Mutating an antibody Fv against a TumE family protein

The target is a bacterial toxin-antitoxin system protein of the TumE family.

Target sequence: MLILKLLSDADFIVSYEVHDYRQWDRGFYYNIRIVFIDSSMLIAREYIDEPQRDYSFHWQNSDNKLLKRWDNAPHYRELMTFPYHMHMESWVIESMVVSLEDVLTQIEGILKDKKS

Starting Fv, with heavy (HC) and light (LC) chains each numbered sequentially: VH: DVQLQESGPSLVKPSQTLSLTCSVTGDSITNGDLSWIRKFPGNRLEYMGYVIFGGHIFYNPSLKSRISITRDTSKNQYYLDLNSVTTEDTATYYCANDPTGYWGQGTLVTVSA VL: DIVLTQSPATLSVTPGNSVSLSCRASQSVDNTLHWYQQKSHESPRLLIKFANQRASGIPSRFSGSGSGTDFTLSINSVETEDFGMYFCQQRLRPPATFGGGTKLEIK

Folding the sequences together gives this model.
């Protein structure tokens, strides 16, 4: 509900489509596709089952080429040389402290810098 | 763009495990969603389970003790195992991305001695 | 589990006439109710999503209405290709469930 208001108020968003939305006592899941004024697209997914939170925000251009991705999925488990990967702070920090609103703010900034 | 195809045996004996594969083409399943759904004789549809990104699964509670859904991202496939089948498990089995309306063709599985 | 009750179980109609199919939920599903068509020997086809939004490629003679617990699928001027099974589905509250279906057949 509040997510949809955030999307409707943004002048850099052309349209959005809710692909899936589920809710239960301890959480929810959504899958939303968001189209921006440059025809790029964000595929936004978030899963909460208290206390667990997982997200995947996948930003791609009109040719489906990846622009940027924010997630906290453990797809780097095979790189268990732990001390070396801890020094990649931007990667870890982005993974741990990201909301949909944060992602939209970053995208807005990128789009408005190019336009101006 | 995305295509789904079920495969597996058409005949399974009671008490055995029913094992099906859903092959996906046109996109990677690493962050994909999938439903397993079956249609019984008499046109009743039942959700069996739903997989989302991160490997989270919503099993139908009526099947939870007998069902397992897994995947292999290197083969771009999802799997369904249903243990201890009876003749009441005779149905057409589908894999689907039901939010987008893409369903496989379905595969009929008969459970018979 | 949310039970979806569809009525009537069978609906006989002469082509050209209009029909309405009912789906009642045991608890509110807000607007998160979907309609599928299944013809003989075919996979289900999404018709209506979120109560009233036609899926891509669905003719305008199909429409949906309702919210909460009471939902209706309307077919204006039924065509011969419309005969078959119609199912409602909810996915808002796990586990997802289907209604028992309405068979639309020629009168």
């Amino acid at each position: 509900m509040l997510i949809l208001k955030l999307l409707s108020d943004a002048d850099f968003i052309v349209s959005y489509e809710v692909h899936d939305y589920r809710q239960w006592d301890r959480g929810f899941y959504y899958n939303i596709r968001i189209v921006f004024i440059d025809s790029s697209m964000l595929i936004a997914r978030e899963y909460i089952d208290e206390p667990q939170r997982d997200y995947s925000f996948h930003w791609q251009n009109s040719d489906n080429k990846l622009l940027k991705r924010w997630d906290n999925a453990p797809h780097y488990r095979e790189l268990m040389t732990f001390p070396y990967h801890m020094h990649m702070e931007s990667w870890v920090i982005e993974s741990m402290v990201v909301s949909l609103e944060d992602v939209l703010t970053q995208i807005e900034g990128i789009l408005k810098d190019k336009k101006s | 763009d995305v295509q789904l195809q079920e495969s597996g045996p058409s005949l399974v004996k009671p008490s055995q495990t029913l094992s099906l594969t859903c092959s996906v083409t046109g996109d990677s399943i690493t962050n994909g969603d999938l439903s397993w759904i079956r249609k019984f004789p008499g046109n009743r549809l039942e959700y069996m389970g739903y997989v989302i990104f991160g490997g989270h699964i919503f099993y139908n509670p009526s099947l939870k003790s007998r069902i397992s859904i897994t995947r292999d991202t290197s083969k771009n496939q999802y799997y369904l195992d249903l243990n201890s089948v009876t003749t009441e498990d005779t149905a057409t089995y589908y894999c689907a991305n039901d939010p987008t309306g893409y369903w496989g063709q379905g595969t009929l599985v008969t459970v018979s001695a | 589990d949310i039970v979806l009750t569809q009525s009537p179980a069978t609906l006989s109609v002469t082509p050209g006439n209009s029909v309405s199919l009912s789906c009642r939920a045991s608890q509110s599903v807000d607007n998160t109710l979907h309609w599928y068509q299944q013809k003989s020997h075919e996979s289900p086809r999404l018709l209506i999503k979120f109560a009233n939004q036609r899926a891509s490629g669905i003719p305008s003679r199909f429409s949906g209405s309702g919210s909460g617990t009471d939902f209706t699928l309307s077919i204006n001027s039924v065509e011969t290709e419309d005969f078959g099974m119609y199912f409602c589905q909810q996915r808002l509250r796990p586990p997802a469930t289907f209604g028992g279906g309405t068979k639309l057949e020629i009168k």

Every structure and binding outcome here is a prediction, drawn from a computed interface rather than from measurement.

Does HC p.Ile52Arg/p.Pro99Leu give better predicted affinity than the starting sequence has?

Prediction: No, far poorer affinity. HC Ile52 in CDR-H2 originally rests against target Tyr29 and Tyr47, and HC Pro99 in CDR-H3 against target His19 and Asp20. The mutant cannot be placed reliably, so its contacts are unknown. A long, charged arginine may fit poorly against the tyrosines, but either mutation could be responsible.

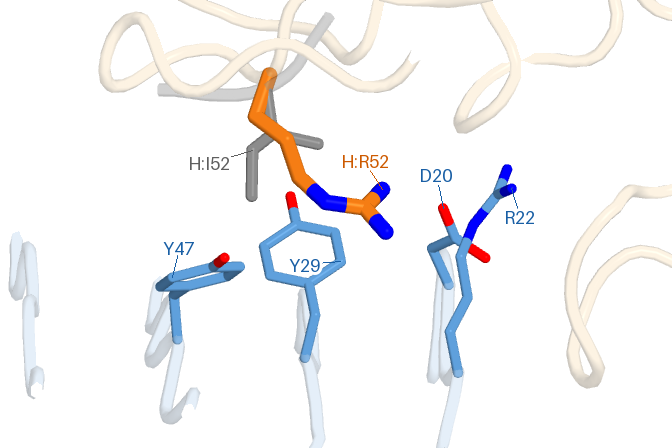
HC p.Ile52Arg laid onto the parent's pose, with the old side chain gray, the new one orange, and target Asp20, Arg22, Tyr29 and Tyr47 blue. In every panel, a dashed line is a polar contact in that particular model; the text counts only contacts that most of the models share.

Is the design with HC p.Ile29Val/LC p.Lys49Arg modelled as a stronger binder than the parent sequence, or a weaker one?

Prediction: A stronger binder, and it becomes the parent sequence. In the framework, LC Arg49 keeps the lysine's salt bridge to target Glu17. HC position 29 in CDR-H1 has no steady target contact before or after, and HC Pro99 loses its packing against target His19. These contacts do not explain the gain.

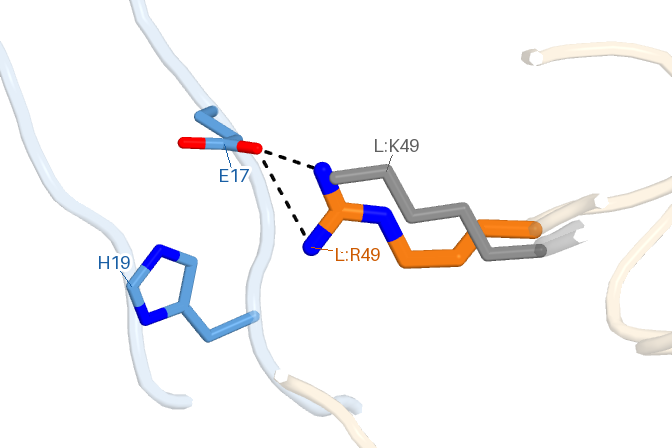
LC p.Lys49Arg with target Glu17 and His19.

Hypothetically, would HC p.Ile52Pro/LC p.Thr32Asn make binding worse or better?

Prediction: Neither, so the parent sequence stays. Proline, nonpolar like isoleucine, still lies against target Tyr29 and Tyr47. In CDR-L1, asparagine hydrogen-bonds to the backbone of target Tyr21, which threonine only grazes. HC Asp98 gains a salt bridge to target Arg22 while HC Asp33 loses its own to target Arg45, so gains and losses may cancel.

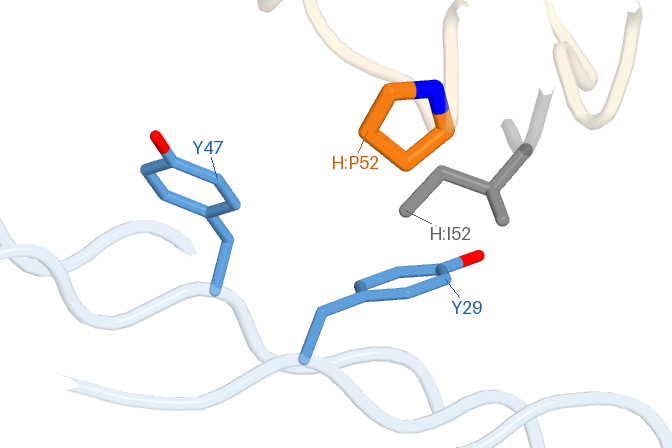
HC p.Ile52Pro with target Tyr29 and Tyr47.

What happens to binding when the Fv carries HC p.Pro99Thr/LC p.Pro94Ser?

Prediction: Binding probably deteriorates sharply, and the pair is dropped. HC position 99 trades packing against target Asp20 for His19. LC position 94 in CDR-L3 brushes target Arg22 instead of Gln23 and Trp24. Target Arg45 loses both a backbone hydrogen bond with HC Asn31 and its salt bridge with HC Asp33, suggesting a disturbance that spreads beyond the mutated loops.

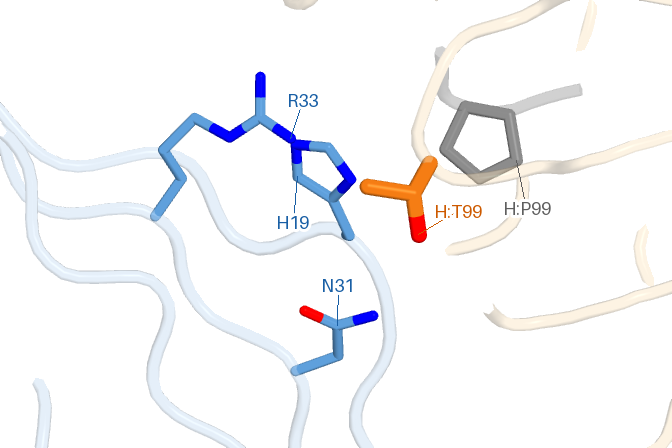
HC p.Pro99Thr with target His19, Asn31 and Arg33, the old binder laid onto the new pose.

Does HC p.Phe53Met give better predicted affinity than the parent sequence has?

Prediction: No, about equal affinity, and phenylalanine stays. This CDR-H2 ring covers target Tyr29, Arg45 to Tyr47 and Asp54 to Ser56. Methionine reaches all of these but Tyr29, so a long, flexible hydrophobic side chain can apparently replace the ring across these strands.

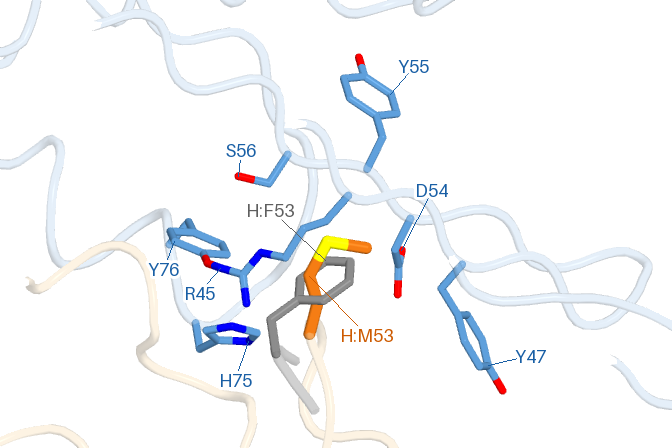
HC p.Phe53Met with target Arg45, Tyr47, Asp54, Tyr55, Ser56, His75 and Tyr76.

Which better describes the modelled HC p.Gly32Leu/p.Phe53Leu design: a stronger binder than the parent sequence, or a weaker one?

Prediction: A weaker one, which is set aside. HC Leu53 keeps target Arg45 and Asp54 to Ser56 but gives up Tyr29, Glu46 and Tyr47. HC position 32 in CDR-H1 only skims target Arg45 either way. The cost could come from reduced coverage or from putting bulk where glycine allows backbone freedom.

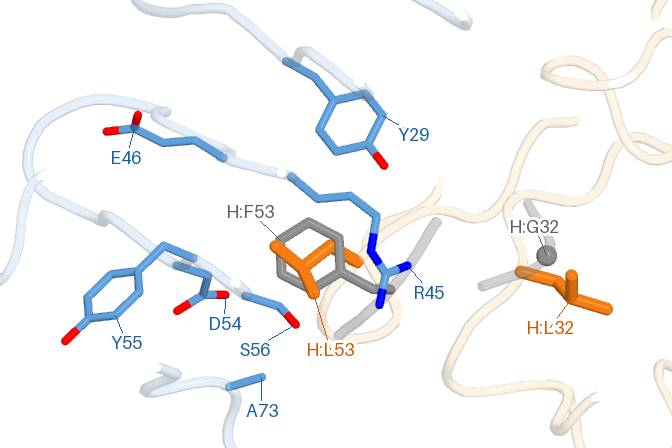
HC p.Gly32Leu/p.Phe53Leu with target Tyr29, Arg45, Glu46, Asp54, Tyr55, Ser56 and Ala73.

Hypothetically, would HC p.Gly55Arg make this Fv worse at binding or better?

Prediction: Better, and the mutation joins the parent sequence. This CDR-H2 glycine has no lasting target contact, whereas arginine forms a salt bridge with target Asp54. The pose also shifts, bringing HC Val29 against target Ile43, Arg45 and His58 and breaking the hydrogen bond from HC Tyr50 to target Asp20. The new charge pair plausibly drives the gain, though the shift may contribute.

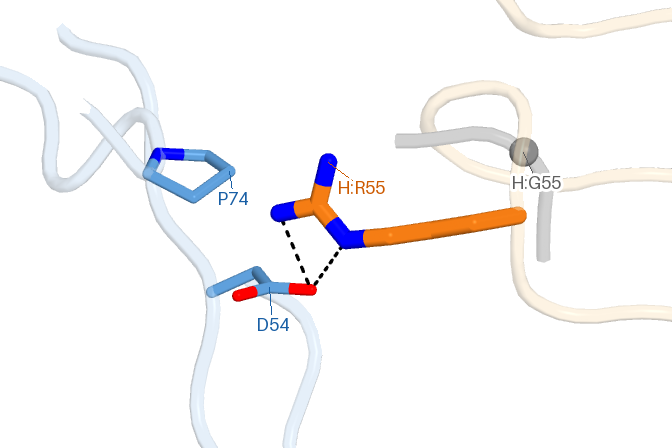
HC p.Gly55Arg with target Asp54 and Pro74.

What happens to binding when the Fv carries LC p.Leu92Arg?

Prediction: Binding probably deteriorates, so leucine stays. In CDR-L3, leucine nestles against target Tyr21 and Gln23, and its backbone hydrogen-bonds to that of Gln23. Arginine keeps the backbone bond and the Tyr21 contact but exchanges the Gln23 packing for another hydrogen bond. That bond may not repay the lost packing and the cost of drawing a charge out of water.

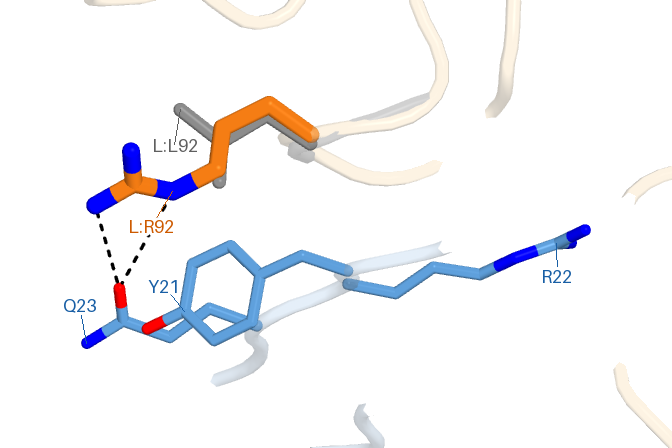
LC p.Leu92Arg with target Tyr21, Arg22 and Gln23.

Does HC p.His56Leu give better predicted affinity than the parent sequence has?

Prediction: No, poorer affinity, and histidine is retained. This CDR-H2 residue leans on target Tyr47 and hydrogen-bonds to target Asp54, while leucine holds no steady contact. HC Ile52 also loses its packing with target Tyr47, and HC Phe58 with target Trp24. The site seems to suit a flat, polar ring that can both pack and bond.

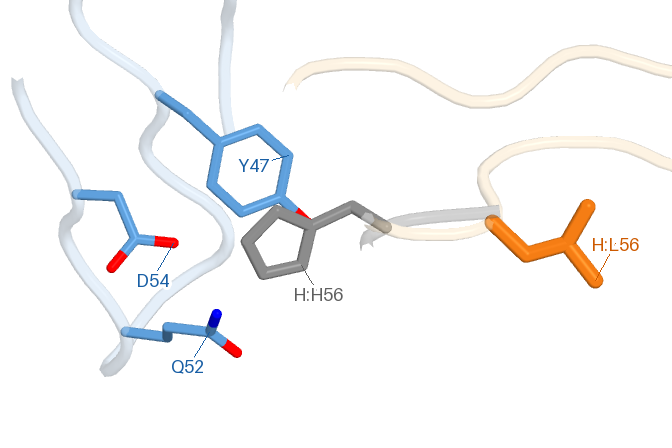
HC p.His56Leu with target Tyr47, Gln52 and Asp54.

Is the HC p.Pro99Leu/LC p.Arg91Gly design expected to be a stronger binder than the parent sequence, or a weaker one?

Prediction: A weaker one, and neither mutation is kept. LC Arg91 in CDR-L3 forms a salt bridge with target Asp20, bonds to the target His19 backbone and lies against target Arg22 despite their like charges. Glycine merely grazes target Tyr21 and Arg22. HC Leu99 keeps target Asp20 but loses target Asn31, and HC Val29 loses its contacts. Removing the arginine is a likely cost, though it is not tested alone.

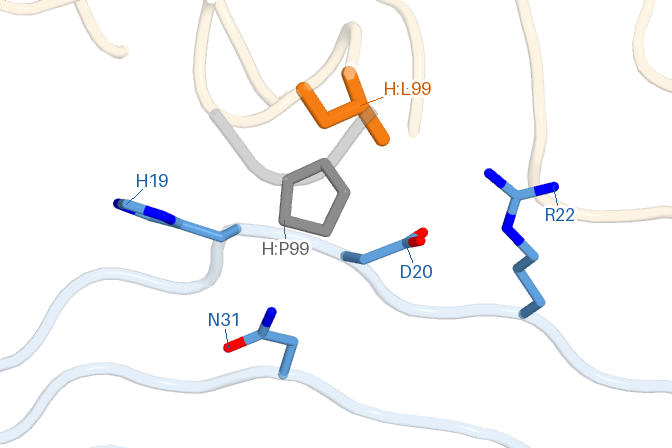
HC p.Pro99Leu with target His19, Asp20, Arg22 and Asn31.

Hypothetically, would HC p.Pro99Ala/LC p.Pro94Asn make binding worse or better?

Prediction: Better, and both mutations enter the parent sequence. HC Pro99 sits against target Asp20 and Asn31, whereas alanine only brushes target His19 and Asn31. LC Asn94 gives up proline's contact with target Trp24, and HC Val29 again disengages. These losses do not explain the improvement. Replacing rigid prolines might relax the loops, but threonine and serine at the same positions fared far worse in an earlier parent.

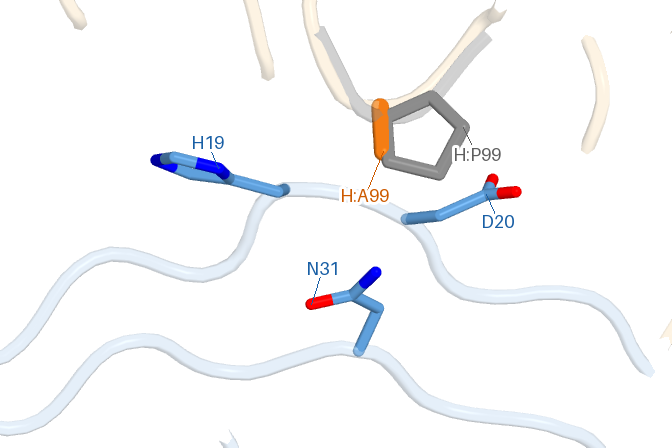
HC p.Pro99Ala with target His19, Asp20 and Asn31.

What happens to binding when the Fv carries HC p.Thr30Asp/p.Phe53Leu?

Prediction: Binding probably stays level, and the parent sequence stands. In CDR-H1, HC Asp30 just reaches target His75, where threonine has no steady contact. HC Leu53 holds target Tyr29, Arg45 and Asp54 but loses Tyr47, Tyr55 and Ser56. New contacts may compensate: HC Asn31 hydrogen-bonds to target Ser56, and HC Arg55 settles against target Asp54 and Pro74.

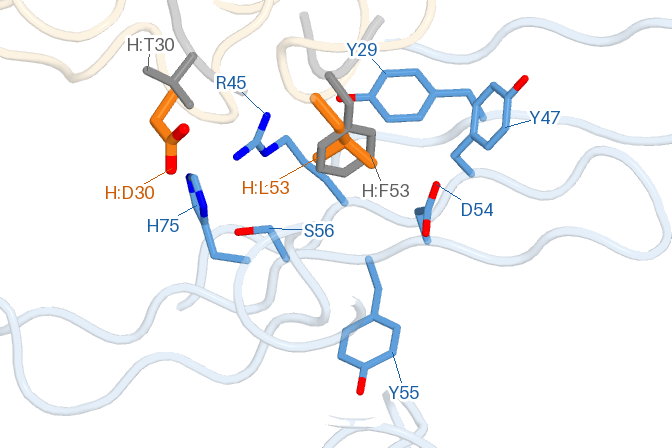
HC p.Thr30Asp/p.Phe53Leu with target Tyr29, Arg45, Tyr47, Asp54, Tyr55, Ser56 and His75.

Does HC p.Phe53Ser give better predicted affinity than the parent sequence has?

Prediction: No, poorer affinity, so phenylalanine remains. Its broad footprint shrinks to glancing contact with target Tyr29 and Arg45. Serine is probably too small and polar to cover a surface that methionine largely spans and leucine partly covers.

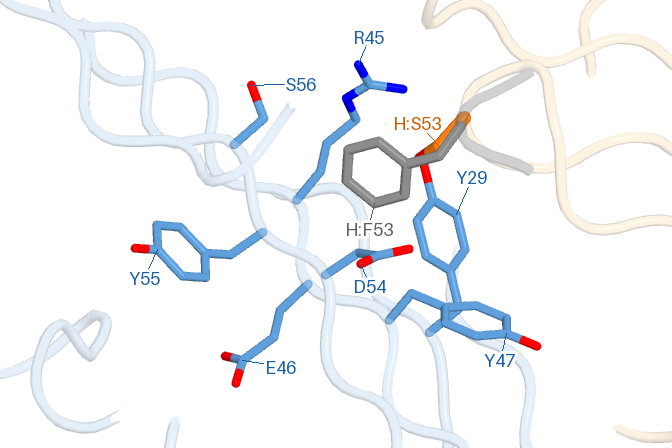
HC p.Phe53Ser with target Tyr29, Arg45 to Tyr47 and Asp54 to Ser56.

Is the design with HC p.Thr30Asp alone modelled as a stronger binder than the parent sequence, or a weaker one?

Prediction: Neither; it binds about equivalently and is not adopted. Neither residue engages the target steadily, so the added charge has no evident partner. This suggests that leucine at HC position 53 is tolerated in this parent, rather than rescued by the aspartate.

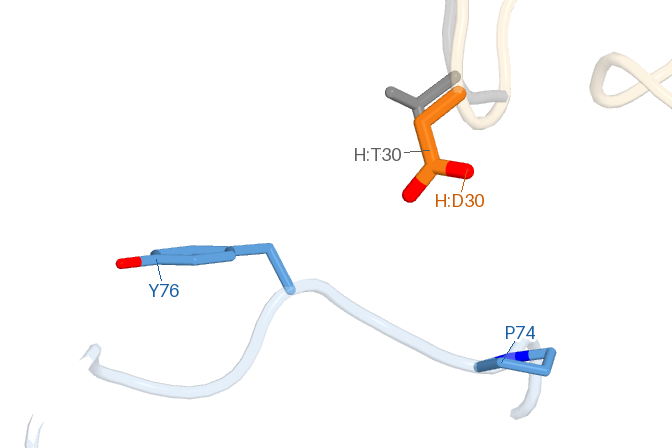
HC p.Thr30Asp with target Pro74 and Tyr76.

Hypothetically, would HC p.Ile52Leu make binding worse or better?

Prediction: Neither better nor worse, and isoleucine stays. Leucine meets the same target Tyr29 and Tyr47. Nearby, HC Phe53 gains packing with target Glu46 while HC Asp33 loses packing with target Tyr29. As with proline, the tyrosines seem to accept a different nonpolar shape.

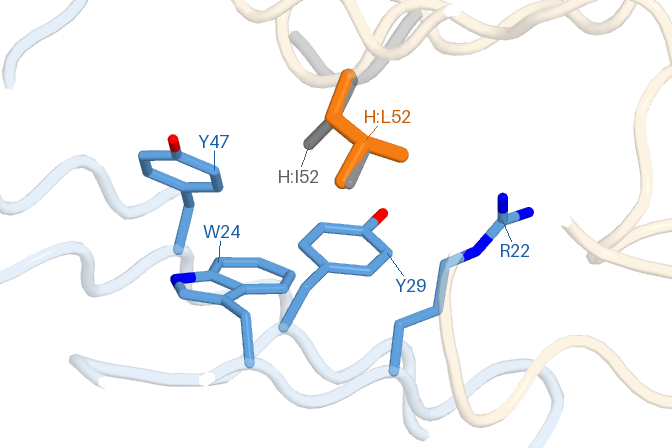
HC p.Ile52Leu with target Arg22, Trp24, Tyr29 and Tyr47.

The best design overall carries HC p.Ile29Val/p.Gly55Arg/p.Pro99Ala and LC p.Lys49Arg/p.Pro94Asn. It is predicted to bind far better than the starting Fv, with a confidently modelled interface.

Final sequence: VH: DVQLQESGPSLVKPSQTLSLTCSVTGDSVTNGDLSWIRKFPGNRLEYMGYVIFGRHIFYNPSLKSRISITRDTSKNQYYLDLNSVTTEDTATYYCANDATGYWGQGTLVTVSA VL: DIVLTQSPATLSVTPGNSVSLSCRASQSVDNTLHWYQQKSHESPRLLIRFANQRASGIPSRFSGSGSGTDFTLSINSVETEDFGMYFCQQRLRNPATFGGGTKLEIK

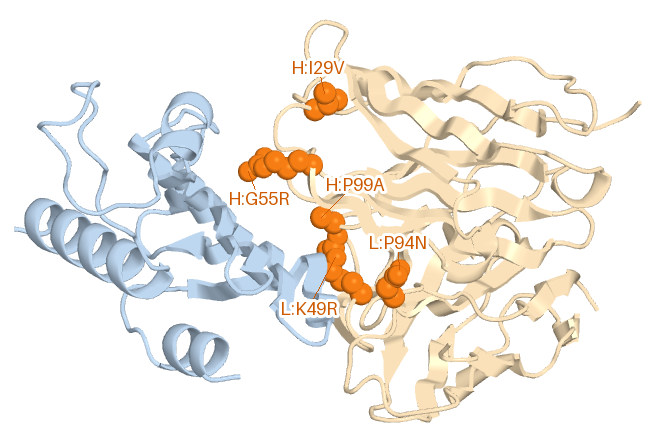
The final complex, with the target pale blue, the binder pale orange and side chains that differ from the start as orange spheres.

Against this target, the predictions favor a CDR-H2 that covers the strands around target Tyr29, Tyr47 and Asp54. That means a moderate nonpolar side chain at HC 52, a sizeable hydrophobic one at HC 53, arginine at HC 55 to pair with target Asp54, and histidine at HC 56 to pack and hydrogen-bond. Alongside them, HC Asp33 pairs with target Arg45.

Along target His19 to Gln23, the predictions favor keeping LC Arg91 opposite target Asp20 and LC Leu92 against target Tyr21 and Gln23. HC Val29 with LC Arg49, and HC Ala99 with LC Asn94, are supported only as pairs. The clearest things to avoid are serine at HC 53, leucine at HC 56 and arginine at LC 92. Arginine at HC 52, leucine at HC 32, leucine or threonine at HC 99, glycine at LC 91 and serine at LC 94 are also suspect, though each is predicted to weaken binding only as part of a pair.